An exposed leucine on a helix of protein/nucleic acid deglycase 2 is the landmark of this site, and the starting 87-residue minibinder closed around it with helices 1 and 3. Every structure and binding outcome here is a computer prediction, with nothing measured.

Target sequence: MAAKKILFLTGDFAEDYETMVPFQALLMLGHAVHAVCPGKKSGETIKTAIHDFEGDQTYTEKPGHLFTLNASFDEIDPADYDAVMIAGGRAPEYLRLNDKVIAAVRHFAEAGKPVAAVCHGAQLLAAADVIRGKRISAYPACAPEVKLAGGTYADIAVTDAVTDGQFVTAPAWPAHPAWLAQFVKLLGTEIRL

Starting binder: SMTPYQKLVKIFGVFAKGEENSELFYEVMDEVTDDLDDLKEVYESLLGMVEIYEEEHEDDDDYDYDYDEEKYEMLKEIAKRVKEVLQ

A model of the two together, with the target as the first chain:
């Protein structure tokens, strides 16, 4: 019903679809979405990466888009937001090293607010220590990391997503329809056809 | 106290900074070896990541191979260094 304010954690070499699609979809629904990257200000860009599944055992990587941030990570207060989304790709590999990013993720988890992560985005959930006993999907190569953090890796189809309480997680961008539908439901957004 | 995953992330941080041959590495390893059972779990996770990486690259003609190769070599080196601490 009410519009929500969503913090969106992304960064250089985040997956292109996993950045663009959630951002645009949630804006289309009338939510406020603040895309941020540590060390960058509103109006600065990140460089996304395209990760495709071309029949190999892993994804490929090609240059994506310049994506313009619309908020400054160093200026936001996580308490002002209703939910958090985390893009995948390579950005979580370095975002998980940032104590302020991890503290932000912990805020959403501890406040009982909706948390969505796709692909490698689960690495931030693991680093924040918020998934003990939770069923968590992620890019399959992250399964050892989910388990090390005390989570249960949800081995689901690449087009599926899983909700466990406040957490909505999925393996990669082919799951966007299921992942976003589950997240939107957690936000309390109703879509009438 | 740090979780096993947070210990792994601290070790990754040393390598991300290029400090694996400096005093920082030894400081971090001292910090993360307060519970050897945790470090064993970290080691097993590193081996799992290495194994998945090897499976992904057996027949791989991927054009961004240099990134994947660097990550693979880094994971192997980290696993080796962690194993040395466990011995």
């Amino acid at each position: 019903m009410a519009a929500k304010k969503i913090l969106f954690l992304t960064g250089d070499f985040a997956e292109d679809y996993e950045t663009m699609v959630p951002f645009q979809a949630l804006l289309m629904l009338g939510h406020a979405v603040h895309a941020v990257c540590p060390g960058k200000k509103s109006g600065e860009t990140i460089k996304t990466a395209i990760h495709d599944f071309e029949g190999d055992q892993t994804y490929t990587e090609k240059p994506g888009h310049l994506f313009t941030l619309n908020a400054s990570f160093d200026e936001i207060d996580p308490a002002d937001y209703d939910a958090v989304m985390i893009a995948g790709g390579r950005a979580p590999e370095y975002l998980r090293l940032n104590d302020k990013v991890i503290a932000a993720v912990r805020h959403f988890a501890e406040a009982g607010k909706p948390v969505a992560a796709v692909c490698h985005g689960a690495q931030l959930l693991a680093a924040a220590d918020v998934i003990r006993g939770k069923r968590i999907s992620a890019y399959p190569a992250c399964a050892p990391e989910v388990k090390l953090a005390g989570g249960t890796y949800a081995d689901i189809a690449v087009t599926d997503a899983v909700t466990d309480g406040q957490f909505v997680t999925a393996p990669a961008w082919p799951a966007h329809p299921a992942w976003l539908a589950q997240f939107v439901k957690l936000l309390g957004t109703e879509i009438r056809l | 106290s740090m979780t096993p995953y947070q210990k792994l992330v601290k070790i990754f941080g040393v390598f991300a900074k290029g400090e694996e041959n400096s005093e920082l590495f030894y400081e971090v390893m001292d910090e993360v070896t307060d519970d050897l059972d945790d470090l064993k779990e970290v080691y097993e996770s590193l081996l799992g990541m290495v194994e998945i990486y090897e499976e992904e690259h057996e027949d791989d003609d991927d054009y961004d191979y240099d990134y994947d190769e660097e990550k693979y070599e880094m994971l192997k080196e980290i696993a080796k260094r962690v194993k040395e601490v466990l011995q």

That leucine is target L148. Binder helix 1 also reached target R96 and L97, helix 3 ran past target P144, and helix 4 met target R90 and E93.

## Variant 1: V9F

V9F was predicted to weaken binding severely compared with the starting design. The valine, in binder helix 1, had rested against target R96 and L97. With phenylalanine, the binder could not be placed reliably, perhaps because a ring is too bulky for that space.

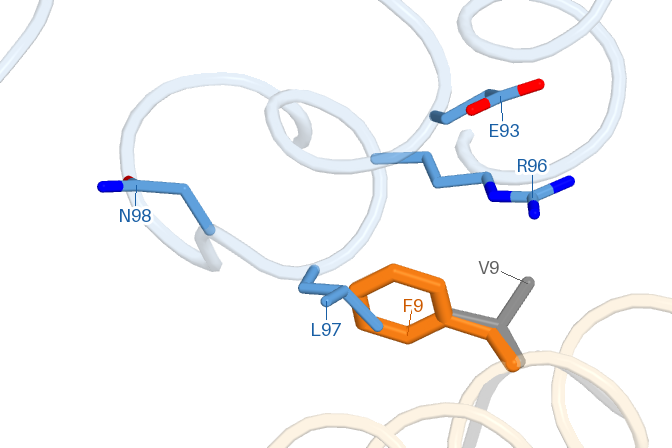
V9F overlaid on the earlier pose, with the old side chain gray, the new one orange, and target E93, R96, L97 and N98 blue. In every panel, a dashed line is a polar contact in that particular model; some don't hold up in repeat predictions, and the text doesn't count them.

## Variant 2: Y67D

Predicted binding fell sharply with Y67D, in helix 4. The tyrosine had leaned on target R90 and hydrogen-bonded to target E93. No dependable pose emerged, but aspartate would plausibly lose the ring's packing and bring a negative charge toward that glutamate.

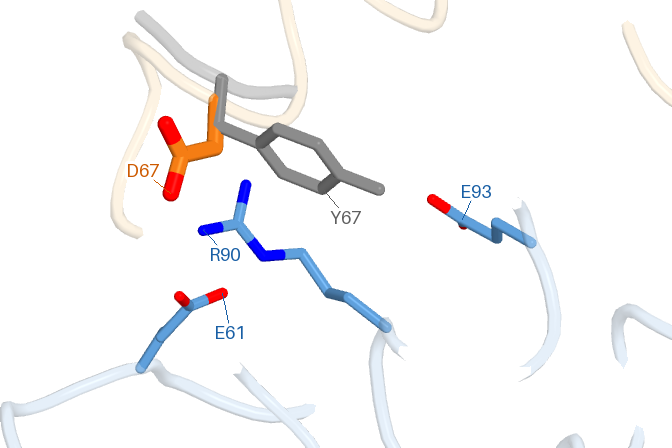
Y67D overlaid on the earlier pose, beside target E61, R90 and E93.

## Variant 3: F12W

F12W was predicted to boost binding greatly, making this the best design so far. In helix 1, phenylalanine had touched only target R96, whereas tryptophan spanned target E93, R96 and L97. Its broader ring probably covered more of the leucine and the charged residues' hydrocarbon stems. Elsewhere, binder Y65 met target T60, and binder E56 lost its packing against target T58.

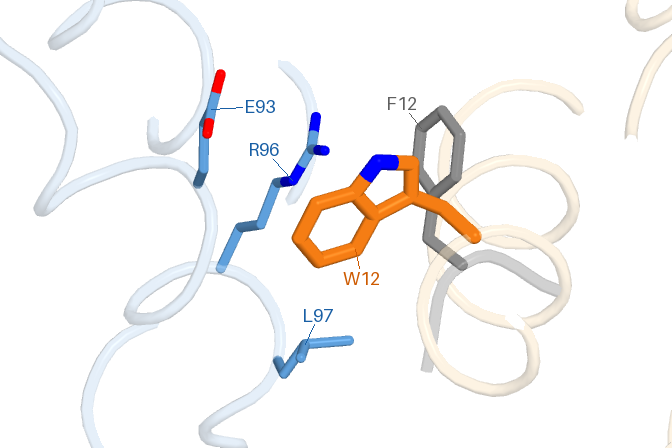
F12W with target E93, R96 and L97.

## Variant 4: M49L

M49L left predicted binding essentially unchanged from the F12W design and was not kept. Both side chains lay against target P144 and E145 from helix 3, suggesting that either hydrophobic residue could do the job.

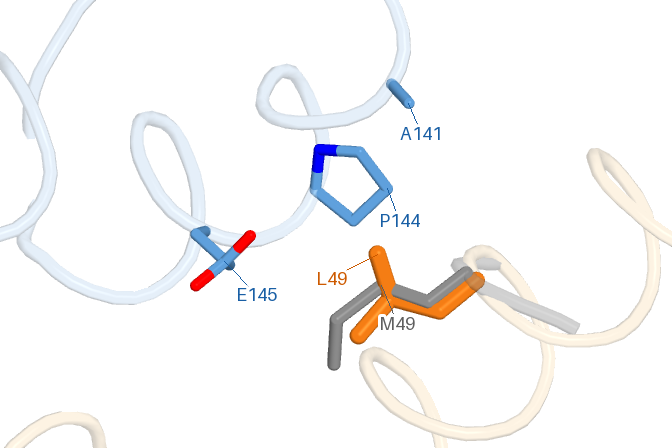
M49L beside target A141, P144 and E145.

## Variant 5: I52E and K71Y

Together, I52E and K71Y were predicted to diminish binding greatly. In helix 3, position 52 kept its contact with target P144 but lost target A141. In helix 4, tyrosine only grazed target E93, where lysine had formed a salt bridge. Either the new charge on a nonpolar patch or the broken ion pair could have been responsible.

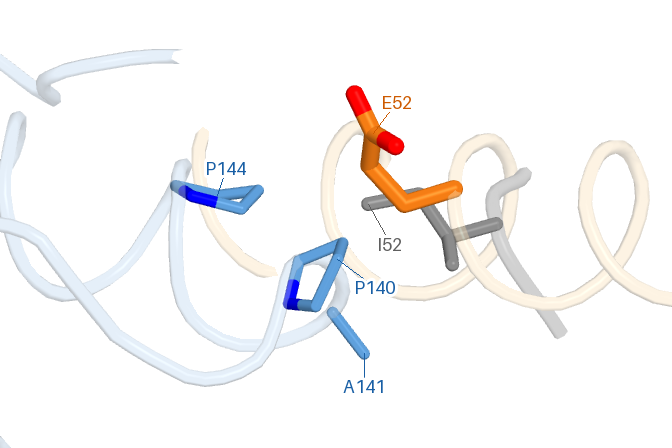
I52E with target P140, A141 and P144.

## Variant 6: G48E and K71V

Pairing G48E with K71V was also predicted to weaken binding drastically. The helix 3 glycine had scarcely reached target P144, and valine could not replace the lysine's salt bridge to target E93. Without a trustworthy pose, this variant alone could not show which mutation mattered.

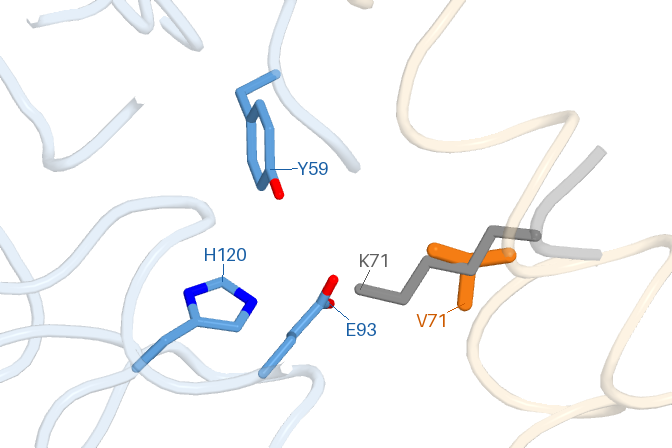
K71V overlaid on the earlier pose, near target Y59, E93 and H120.

## Variant 7: G48E

On its own, G48E was predicted to strengthen binding, and it joined F12W in the best design so far. Glutamate lay across target P144 and formed a salt bridge with target K147, which glycine could not do. That apparently outweighed losing binder Y65's contact with target T60 and binder Y67's hydrogen bond to target E93. It also implicated K71V in the previous result.

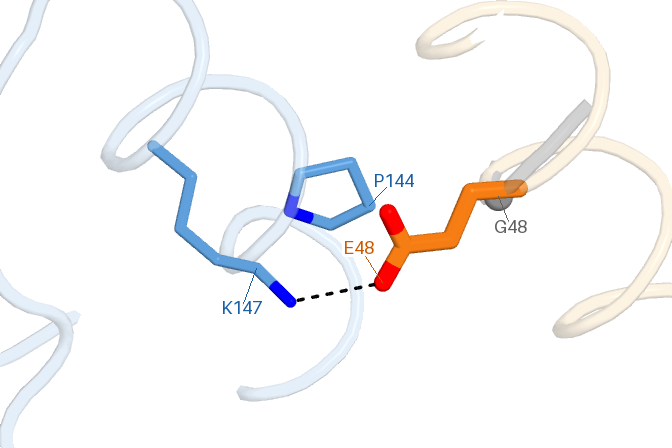
G48E with target P144 and K147.

## Variant 8: I52V and K71T

A steep drop in predicted binding followed I52V with K71T, and the complex could not be modelled reliably. Valine shortened the side chain that had covered target A141 and P144, while threonine removed the charge facing target E93. Given the other replacements of binder K71, the lysine was the likelier cause, though I52V may have contributed.

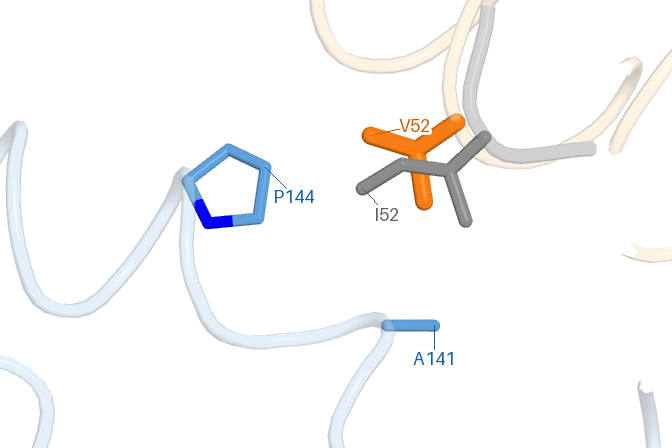
I52V overlaid on the earlier pose, beside target A141 and P144.

## Variant 9: Y5A and E56M

Y5A with E56M made little difference to predicted binding, and neither was retained. In helix 1, alanine gave up tyrosine's hydrogen bonds to target R96 and E145, keeping contact only with target L148 and A149. In helix 3, methionine rested on target T58 and Y139, replacing glutamate's contacts with target Q57 and T58. Binder Y67 also regained its hydrogen bond. Gains may have offset losses, or the lost tyrosine mattered less than its contacts suggested.

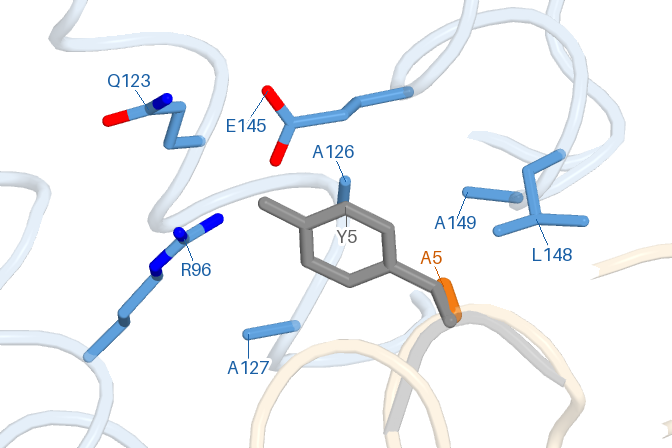
Y5A among target R96, A126, A127, E145, L148 and A149.

## Variant 10: L8I

L8I was predicted to diminish binding severely. The helix 1 leucine had sat against target L148, which isoleucine hardly reached. The binder shifted, making new helix 3 contacts but losing others, including its S45 hydrogen bond to the backbone of target P144. Branching nearer the backbone may have fitted poorly, even at the same size.

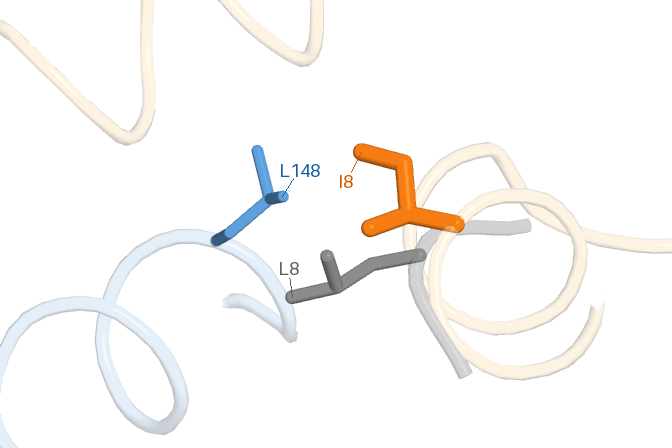
L8I beside target L148.

## Variant 11: L8Y and D66S

L8Y plus D66S was predicted to boost binding, and both were carried into the best design so far. Tyrosine kept the contact with target L148 and added target E145, while serine in helix 4 gave up aspartate's contact with target T60. Binder E41, I52 and Y53 picked up target L148, Q57 and T58, respectively. The ring's longer reach is a plausible explanation, but neither mutation was tested alone.

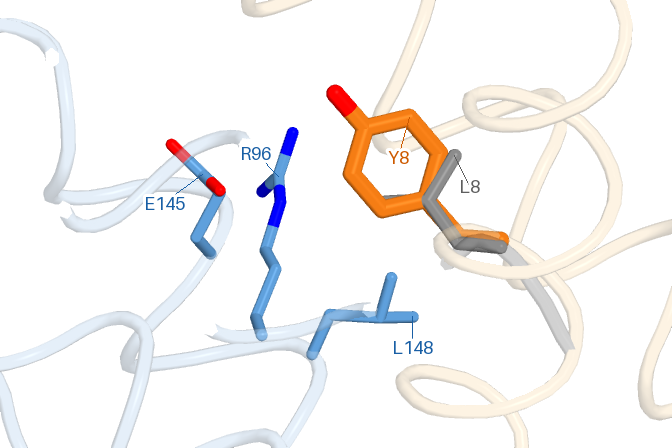
L8Y with target R96, E145 and L148.

## Variant 12: S45F and E56A

With S45F and E56A, both in helix 3, predicted binding held level, so neither was adopted. Phenylalanine traded serine's hydrogen bond to the target backbone for packing on target P144 and E145, while binder Y8 lost its contacts. Alanine removed a negative charge near target D56, along with a backbone hydrogen bond to target Q57. These exchanges may have cancelled out.

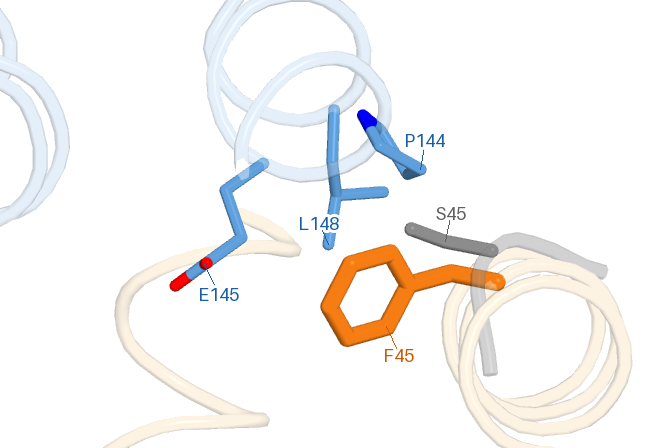
S45F with target P144, E145 and L148.

## Variant 13: E48W and D68S

E48W and D68S had no clear effect on predicted binding and were set aside. Tryptophan replaced the salt bridge with packing across target A143, P144 and K147. In helix 4, serine lost aspartate's hydrogen bonds to target T58 and the target Y59 backbone. The added surface contact possibly made up for the polar losses.

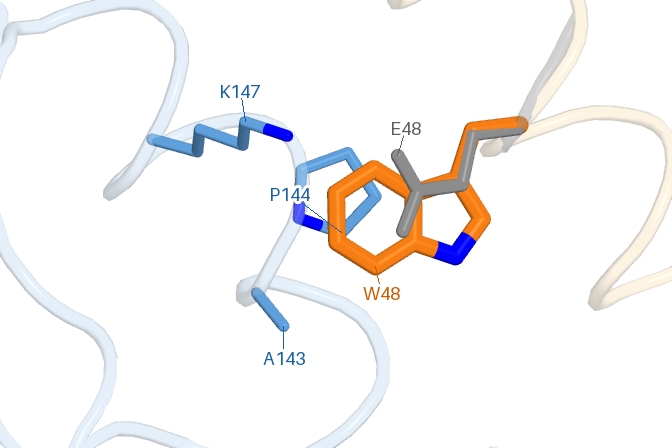
E48W beside target A143, P144 and K147.

## Variant 14: P4T and D64G

Predicted binding was much the same after P4T and D64G, leaving the best design so far in place. Threonine in helix 1 touched target L148 as proline had. The helix 4 aspartate had only brushed target T60 and E61, so there was probably little to lose.

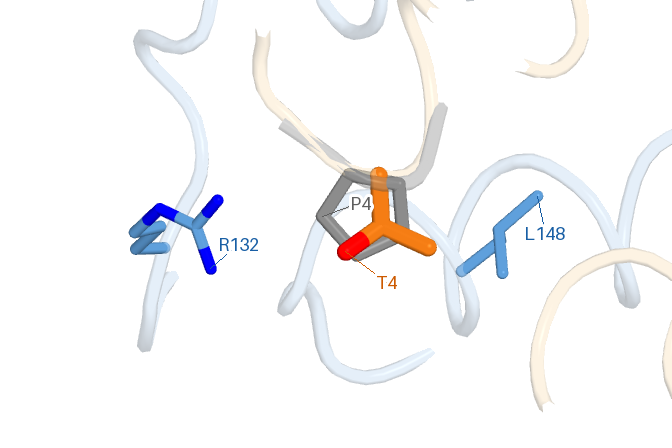
P4T with target R132 and L148.

## Variant 15: M49I

M49I was predicted neither to strengthen nor to weaken binding appreciably, and methionine stayed. Isoleucine held on to target P144 but lost target E145. As with leucine, covering the proline with a hydrophobic group seemed sufficient.

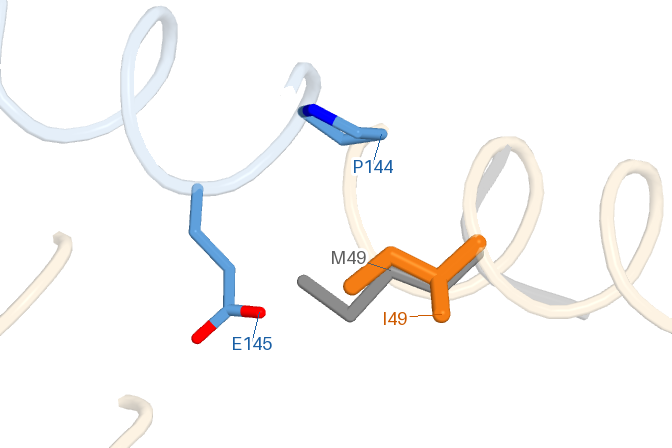
M49I beside target P144 and E145.

## Variant 16: E41D and I52Y

The helix 3 pair E41D and I52Y left predicted binding about where it was. The shorter aspartate nearly lost touch with target L148. Tyrosine exchanged isoleucine's contact with target P144 for target P140, kept target A141, and hydrogen-bonded to target Y139 and the target Q57 backbone. The new bonds brought no net gain, and the contacts alone did not show why.

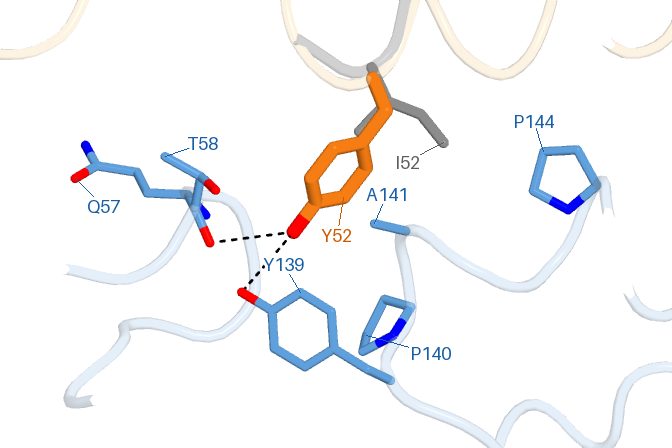
I52Y among target Q57, T58, Y139, P140, A141 and P144.

## The overall best

Variant 11 was the best design, carrying L8Y, F12W, G48E and D66S. It was predicted to bind far more strongly than the start, with a confidently modelled interface.

Final binder: SMTPYQKYVKIWGVFAKGEENSELFYEVMDEVTDDLDDLKEVYESLLEMVEIYEEEHEDDDDYDYSYDEEKYEMLKEIAKRVKEVLQ

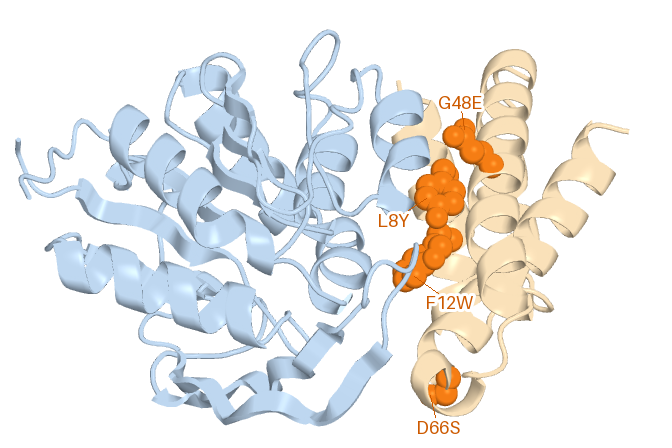
The final complex, with the target pale blue, the binder pale orange, and side chains that differ from the start as orange spheres.

On binder helix 1, the predictions favored tryptophan at 12, spread over target E93, Y94, R96 and L97, beside a compact valine at 9. They also favored tyrosine at 8 against target E145 and L148, at least alongside D66S. Phenylalanine at 9 and isoleucine at 8 were the substitutions to avoid.

On helix 3, they favored glutamate over glycine at 48, reaching target P144 and K147, although tryptophan was tolerated in a paired change. Methionine, leucine and isoleucine all served at 49. Position 52 accommodated isoleucine or, with E41D, tyrosine.

On helix 4, they favored keeping binder Y67 and K71 facing target E93, one offering a ring and a hydroxyl, the other a positive charge. Aspartate at 67 was strongly disfavored, and every variant lacking the lysine had much weaker predicted binding, though each also carried a second mutation.